Researcher: The target is a plasmid stabilization system protein from Pirellulales: MAKVVWSEEALDWMQLIDSYLGEVSPQAAVRTLEGILQQVEMLGDHPRIGGRLPKWDPREVRSKLYGKYQIIYEVDADDGVRVLAVIHGAMDIRRMRF

The starting antibody Fv, with heavy (HC) and light (LC) chains each numbered sequentially, is: VH: QVQLVQSGAEVKKPGESVKVSCKASGYTIKHYNIHWVRQAPGQGLEWMGWIVPSNGKTQYNEKFKGRVTITADKSTSTAYMELSSLRSEDTAVYYCARFFVLDYYWGQGTTVTVSS VL: DIQMTQSPSSLSASVGDRVTITCKASQNIDKYLAWYQQKPGKAPKLLISSASTLASGVPSRFSGSGSGTDFTLTISSLQPEDFATYFCQQYNKYPLTFGQGTKVEIK

Co-folded model of the target and the binder:
């Protein structure tokens, strides 16, 4: 059973972050993306460490902060993690669909 | 699977321009930085610049600033590099590339030959 | 601009040999260095990122080490498919720059 799966949207967010940060600082982009990847790996081991987002109930959608970013993910019945988005903390998550 | 497919080889005379295309498949180009790198025969690699397709912003190696123009068309997932006022030393293989922590990928290369 | 200097420019080796290639940056680039393999007529192929992280599908005989200004690519037991040119590349800051390459040839 796969521990962590990335949605296409989540990969697009990672690529957008890479583009945004890499515009002036390629090392900042790499550092940030590696940090997010490490957090996602940790979610595979501890799926419920992030706070629950009740809007999507009964789907178990959670948020884990990393710096200015939120890792939005879903936990399935087998404790598998599916990363839904990686967003900048100022964005209004309530307007997003997954 | 991600692929970057470039336009075919070009033969040019000094003073002319060349425009090389780089089409992305397997992902949407709009969010990806696309880099251009060239390699003269028997030489090392030289970074020319990049584009942020989402906002069209570019950054150029000062060596080429004024002669290179990098653009992107998000609707066709295609990036372009145009080099003007060609000289014989511009003879090289031109690559587009994606440098991203989750993957690094290069186009197949486009040979540009500048000769009289 | 950050200059990347590779050593040696070329070397001859036999299958089974341990091969070491070095890359020196003109200023501190932390760990933001990649190693590529390039065969004639082909685009470069990523071997190592972040100085020591092996790229997907790359055999474990390849390893990278170093940080700051001094970096090393090691091939523990050279195979026939490893005869190629190897480049380092820094991505600490723009412009991105490459080493001049090290050609690994059959002895």
């Amino acid at each position: 059973m796969a521990k962590v799966v990335w949605s296409e949207e989540a990969l697009d967010w990672m690529q957008l972050i890479d583009s945004y940060l890499g515009e002036v600082s390629p090392q900042a982009a790499v550092r940030t993306l590696e940090g997010i990847l490490q957090q996602v790996e940790m979610l595979g081991d501890h799926p419920r460490i992030g706070g629950r987002l009740p809007k999507w109930d009964p789907r178990e959608v959670r948020s884990k902060l990393y710096g200015k970013y939120q890792i939005i993910y879903e936990v399935d019945a087998d404790d598998g993690v599916r990363v839904l988005a990686v967003i900048h903390g100022a964005m209004d998550i309530r307007r997003m669909r997954f | 699977q991600v692929q970057l497919v470039q336009s075919g080889a070009e033969v040019k005379k000094p003073g002319e321009s060349v425009k090389v295309s780089c089409k992305a498949s397997g992902y949407t180009i709009k969010h990806y930085n696309i880099h251009w790198v060239r390699q003269a025969p028997g030489q090392g690699l030289e970074w020319m610049g990049w584009i942020v397709p989402s906002n069209g912003k570019t950054q150029y190696n000062e060596k080429f600033k004024g002669r290179v123009t990098i653009t992107a068309d998000k609707s066709t997932s295609t990036a372009y590099m145009e080099l003007s006022s060609l000289r014989s030393e511009d003879t090289a293989v031109y690559y587009c590339a994606r440098f991203f922590v989750l993957d690094y990928y290069w186009g197949q290369g486009t040979t540009v030959t500048v000769s009289s | 601009d950050i200059q990347m200097t590779q050593s040696p420019s070329s070397l001859s080796a036999s299958v089974g040999d341990r091969v070491t290639i070095t890359c020196k940056a003109s200023q501190n680039i932390d760990k933001y260095l990649a190693w590529y393999q390039q065969k004639p007529g082909k685009a470069p192929k990523l071997l190592i990122s972040s100085a020591s992280t092996l790229a997907s599908g790359v055999p474990s005989r390849f390893s990278g080490s170093g940080s700051g200004t001094d970096f090393t690519l090691t091939i523990s037991s050279l195979q026939p498919e490893d005869f190629a040119t190897y480049f380092c590349q820094q991505y600490n800051k723009y412009p991105l720059t490459f080493g001049q390459g090290t050609k690994v040839e059959i002895k």

Modeller: All structures and binding effects here are computed rather than measured.

Researcher: HC Phe100 rests against target Met14, Gln15, Asp18 and Leu33. LC Tyr94 touches target Gly22 and Pro26, hydrogen-bonding to the glycine's backbone. Is HC p.Phe100Tyr/LC p.Tyr94Trp deleterious to binding?

Modeller: No, it is predicted to be advantageous, and this candidate becomes the parent sequence. LC Trp94 keeps those contacts, HC Tyr100 moves to target Leu37, and HC His31 now reaches target Glu8 and Leu11 and hydrogen-bonds to Asp12. That rearrangement may help, but neither swap can take sole credit.

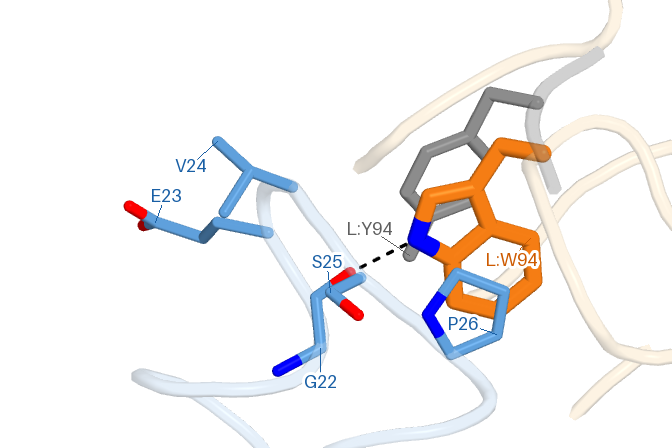
LC p.Tyr94Trp, old side chain gray and new orange, beside target Gly22 through Pro26 in blue. Only one of the repeated predictions is pictured each time, with dashes for its possible hydrogen bonds; the text counts only contacts that most of the models share.

Researcher: HC His31 has those contacts, and LC Tyr32 hydrogen-bonds to target Gln27 and Arg31. Would the antibody bind better or worse after HC p.His31Gln/LC p.Tyr32Asn?

Modeller: Worse, by prediction, so the parent stays. HC Gln31 only grazes the target, while LC Asn32 touches target Gln27 without either hydrogen bond, perhaps because it is too short.

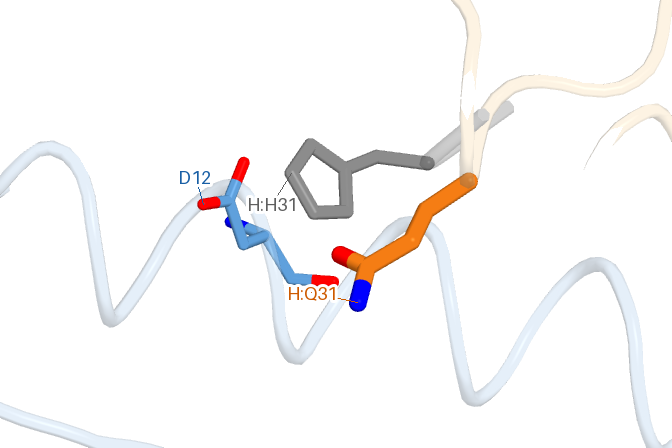
HC p.His31Gln near target Asp12, with the old binder overlaid on the new pose.

Researcher: LC Asn92 only brushes target Pro26 and Gln27. Changing it along with that same histidine, does HC p.His31Asn/LC p.Asn92Asp improve or worsen binding?

Modeller: Neither; it looks neutral in the model, and the parent stays. LC Asp92 remains peripheral. HC Asn31 meets target Gln15 and makes a backbone hydrogen bond with Ser19, possibly offsetting the histidine's lost contacts.

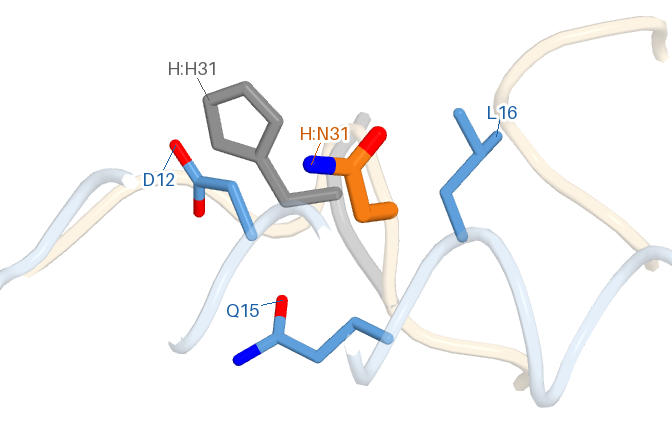
HC p.His31Asn near target Asp12, Gln15 and Leu16, with the old binder overlaid on the new pose.

Researcher: HC Leu102 has no stable contact, and LC Trp94 lies against target Gly22 and Pro26. Is HC p.Leu102Tyr/LC p.Trp94Tyr likely to strengthen binding?

Modeller: Yes, that is the prediction, and both swaps carry forward. HC Tyr102 reaches target Val30 and Glu34, while LC Tyr94 keeps the packing without the backbone hydrogen bond. The larger HC side chain plausibly fills unused space, though its effect isn't isolated.

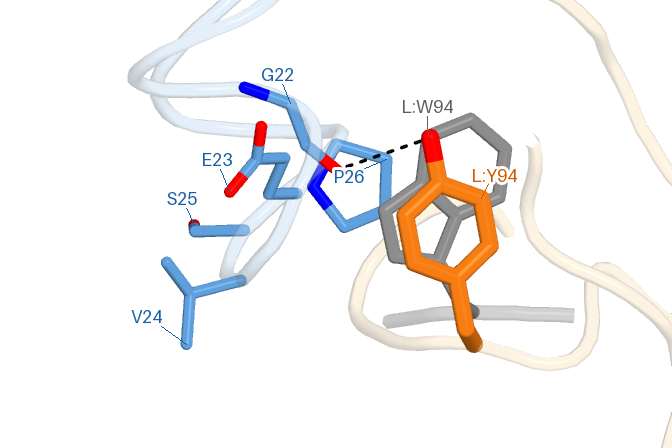
LC p.Trp94Tyr beside target Gly22 through Pro26.

Researcher: LC Asn92 skims target Pro26 and Gln27, and LC Tyr94 covers target Gly22 and Pro26. What does LC p.Asn92Leu/p.Tyr94Ile do to affinity?

Modeller: It lowers predicted affinity sharply and is dropped. No reliable pose emerges, so contacts can't explain it. A branched side chain may substitute poorly for a flat ring against glycine and proline.

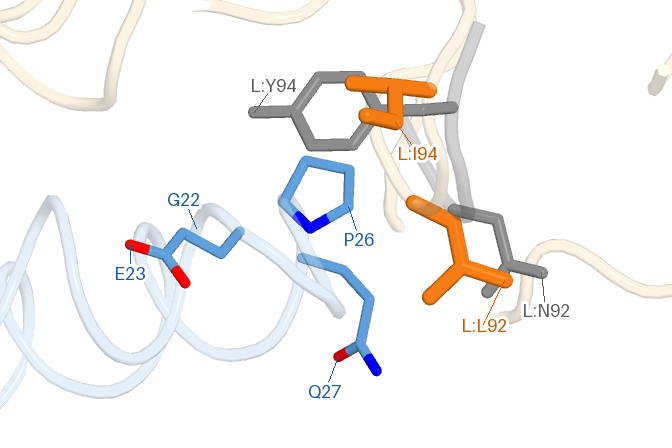
LC p.Asn92Leu/p.Tyr94Ile overlaid on the earlier pose, near target Gly22, Glu23, Pro26 and Gln27.

Researcher: HC Lys30 forms a salt bridge with target Asp12, and HC Val101 sits against target Leu33 and Glu34. Is HC p.Lys30Tyr/p.Val101Trp deleterious?

Modeller: Yes, severely so in the model, and the parent stays. The pose is uncertain, but tyrosine removes a positive charge, and tryptophan may be too bulky against the target helix.

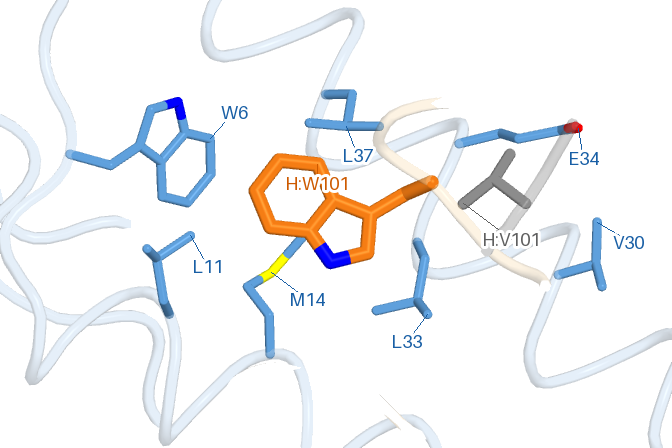
HC p.Val101Trp among target residues including Met14, Leu33, Glu34 and Leu37.

Researcher: Back to peripheral LC Asn92, and LC Tyr94 on target Gly22 and Pro26. Can you tell me whether LC p.Asn92Asp/p.Tyr94Phe binds better or worse?

Modeller: Worse, as modelled, so it isn't kept. Both positions retain their contacts, leaving the loss unexplained. The tyrosine hydroxyl or the added charge could matter.

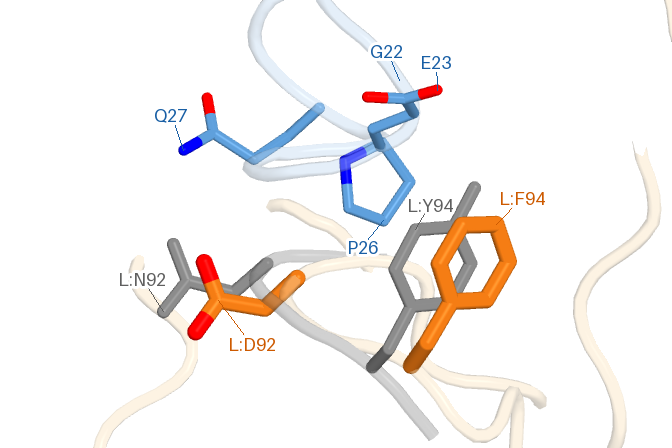
LC p.Asn92Asp/p.Tyr94Phe near target Gly22, Glu23, Pro26 and Gln27.

Researcher: HC Tyr102 contacts target Val30 and Glu34, while LC Tyr32 hydrogen-bonds to target Gln27 and Arg31. Does HC p.Tyr102Phe/LC p.Tyr32Val improve or worsen binding?

Modeller: It greatly worsens predicted binding and is discarded. There is no dependable pose to inspect, though losing both hydroxyls and one ring plausibly costs polar contacts and packing.

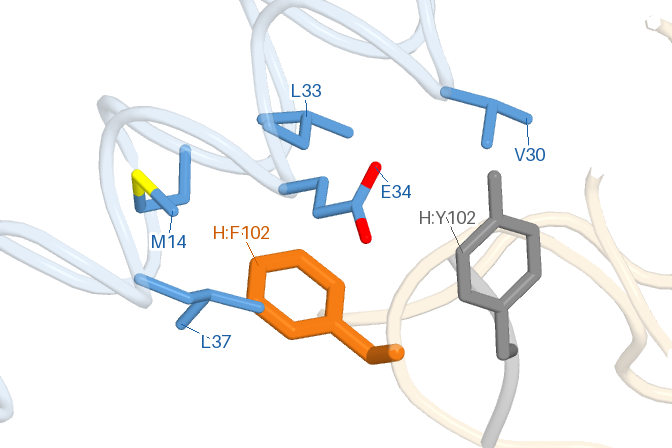
HC p.Tyr102Phe overlaid on the earlier pose, near target Val30, Leu33 and Glu34.

Researcher: HC His31 hydrogen-bonds to target Glu8 and Asp12 and touches Leu11; HC Tyr100 now leans on target Leu33. Is HC p.His31Tyr/p.Tyr100Met likely to strengthen binding?

Modeller: No, much weaker binding is expected, so the parent stays. HC Tyr31 shifts to target Gln15 and Leu16, and HC Met100 to target Gln15 and Asp18. HC Tyr102 also loses target Val30. The new contacts apparently can't replace those at the acidic and hydrophobic patches.

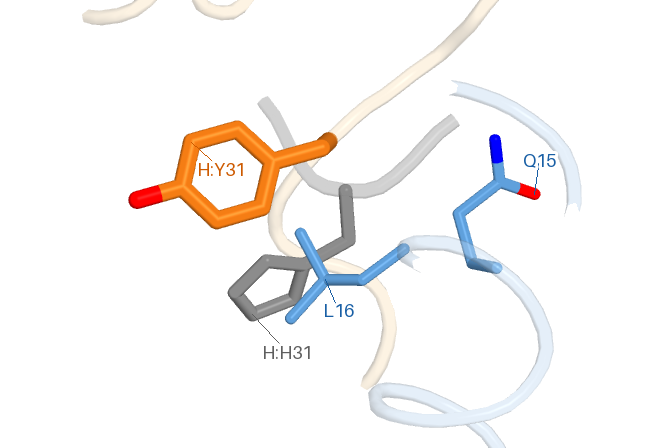
HC p.His31Tyr near target Gln15 and Leu16, with the old binder overlaid on the new pose.

Researcher: HC Thr28 grazes target Glu8, and HC Lys30 pairs with target Asp12. What does HC p.Thr28Ser/p.Lys30Arg do to affinity?

Modeller: It raises computed affinity, giving a new parent sequence. HC Ser28 makes no lasting contact, but HC Arg30 forms salt bridges with both target Glu8 and Asp12. Its broad guanidinium group may explain the gain, although the swaps come together.

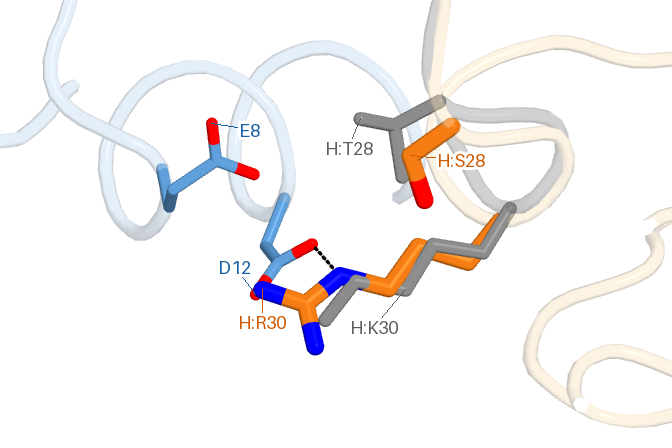
HC p.Thr28Ser/p.Lys30Arg beside target Glu8 and Asp12.

Researcher: With HC Arg30 bridging those acids and HC Tyr100 on target Leu33, is HC p.Arg30Lys/p.Tyr100Met deleterious?

Modeller: Yes, the predicted loss is large, and neither swap stays. HC Lys30 keeps only the bridge to target Asp12, adding a backbone hydrogen bond with Gln15. HC Met100 trades target Leu33 for Asp18. Both methionine candidates lose that leucine and fare badly, suggesting the ring matters.

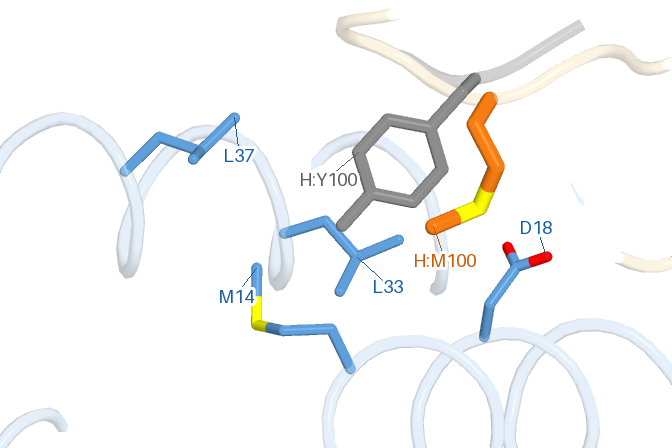
HC p.Tyr100Met near target Met14, Asp18, Leu33 and Leu37.

Researcher: HC Tyr102 lies on target Val30 and Glu34, with LC Asn92 still at the rim. Would binding be better or worse after HC p.Tyr102Leu/LC p.Asn92Asp?

Modeller: Far worse, by prediction, so the parent stands. HC Leu102 keeps only target Val30, HC Tyr100 loses target Leu33, and LC Asp92 hardly engages. Reduced heavy-chain packing is a likely cause.

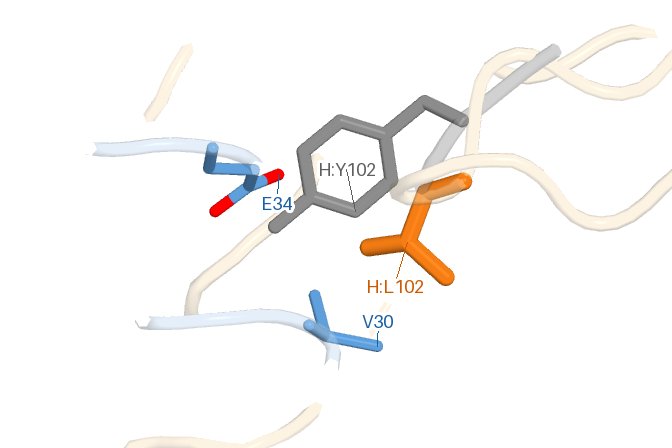
HC p.Tyr102Leu beside target Val30 and Glu34.

Researcher: HC His31 engages target Glu8, Leu11 and Asp12, and HC Val52 touches target Gln15 and Ser19. Can you tell me whether HC p.His31Leu/p.Val52Trp improves or worsens binding?

Modeller: It worsens modelled binding drastically and is dropped. No trustworthy pose results, but leucine's side chain cannot hydrogen-bond to the acids, and tryptophan may crowd the helix.

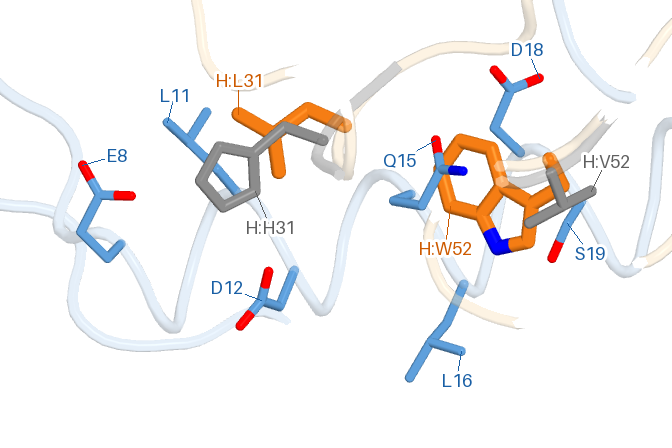
HC p.His31Leu/p.Val52Trp overlaid on the earlier pose, near target Glu8, Asp12, Gln15 and Ser19.

Researcher: LC Tyr32 touches target Gln27 and hydrogen-bonds to Arg31. LC Tyr91 contacts target Val30 and Gln27, bonding backbone to backbone with the latter. Is LC p.Tyr32Asn/p.Tyr91Val likely to strengthen binding?

Modeller: No, it is expected to weaken it, and the parent stays. LC Asn32 retains only target Gln27, LC Val91 scarcely reaches the target, and LC Leu96 loses target Pro26. The smaller side chains probably leave this surface poorly covered.

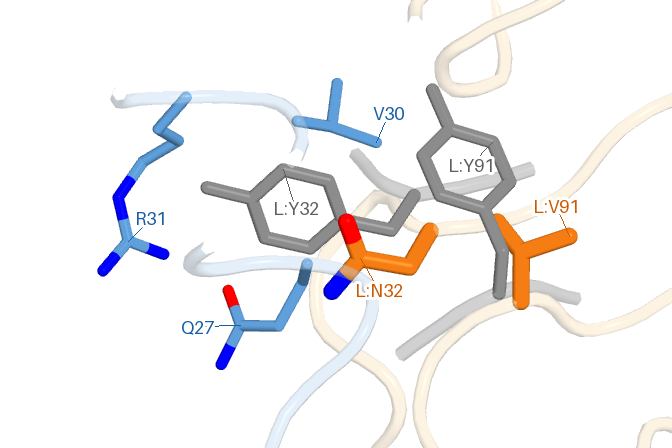
LC p.Tyr32Asn/p.Tyr91Val near target Gln27, Val30 and Arg31.

Researcher: LC Lys93 brushes target Pro26, and LC Leu96 rests against it. What does LC p.Lys93Ser/p.Leu96Glu do to affinity?

Modeller: It raises predicted affinity, and both swaps are kept. Each new residue only skims target Pro26. LC Tyr94 regains its hydrogen bond to the target Gly22 backbone, while bonds from HC Asn33 to target Asp18 and LC Tyr32 to target Arg31 disappear. These contacts don't clearly explain the gain.

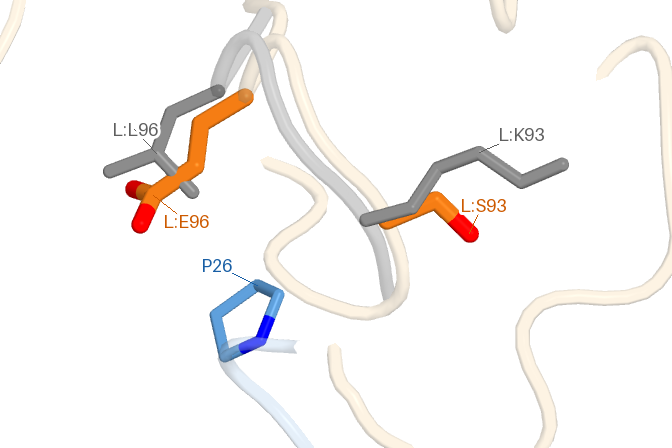
LC p.Lys93Ser/p.Leu96Glu beside target Pro26.

Researcher: Which candidate is best overall?

Modeller: That one, carrying HC p.Thr28Ser/p.Lys30Arg/p.Phe100Tyr/p.Leu102Tyr and LC p.Lys93Ser/p.Leu96Glu. It is predicted to bind far better than the start, with moderate confidence in its interface: VH: QVQLVQSGAEVKKPGESVKVSCKASGYSIRHYNIHWVRQAPGQGLEWMGWIVPSNGKTQYNEKFKGRVTITADKSTSTAYMELSSLRSEDTAVYYCARFYVYDYYWGQGTTVTVSS VL: DIQMTQSPSSLSASVGDRVTITCKASQNIDKYLAWYQQKPGKAPKLLISSASTLASGVPSRFSGSGSGTDFTLTISSLQPEDFATYFCQQYNSYPETFGQGTKVEIK

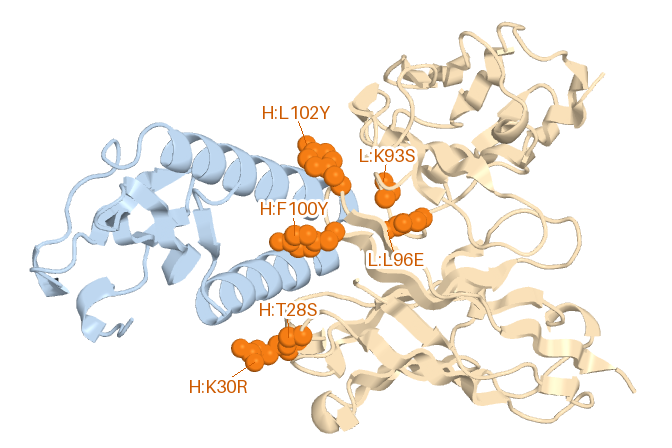
The final complex, target pale blue and binder pale orange, with side chains that differ from the start as orange spheres.

Researcher: What does this target want from a binder?

Modeller: The predictions favor positive charge and hydrogen-bond donors facing target Glu8 and Asp12, supplied by HC Arg30 and His31. Along the target helix bearing Leu33, Glu34 and Leu37, they favor HC Tyr100 and Tyr102 flanking a compact Val101. LC Tyr32, Tyr91 and Tyr94 provide rings and hydrogen bonds across target Gly22, Pro26, Gln27 and Val30. Salt bridges from HC Lys57 to target Glu23 and LC Lys31 to target Glu34 are present but untested.

Because the swaps come in pairs, single-position preferences remain inferences. Still, the predictions argue against shrinking those tyrosines, stripping the hydroxyls at HC 102 or LC 94, placing leucine or tyrosine at HC 31, or putting tryptophan at HC 52 or 101.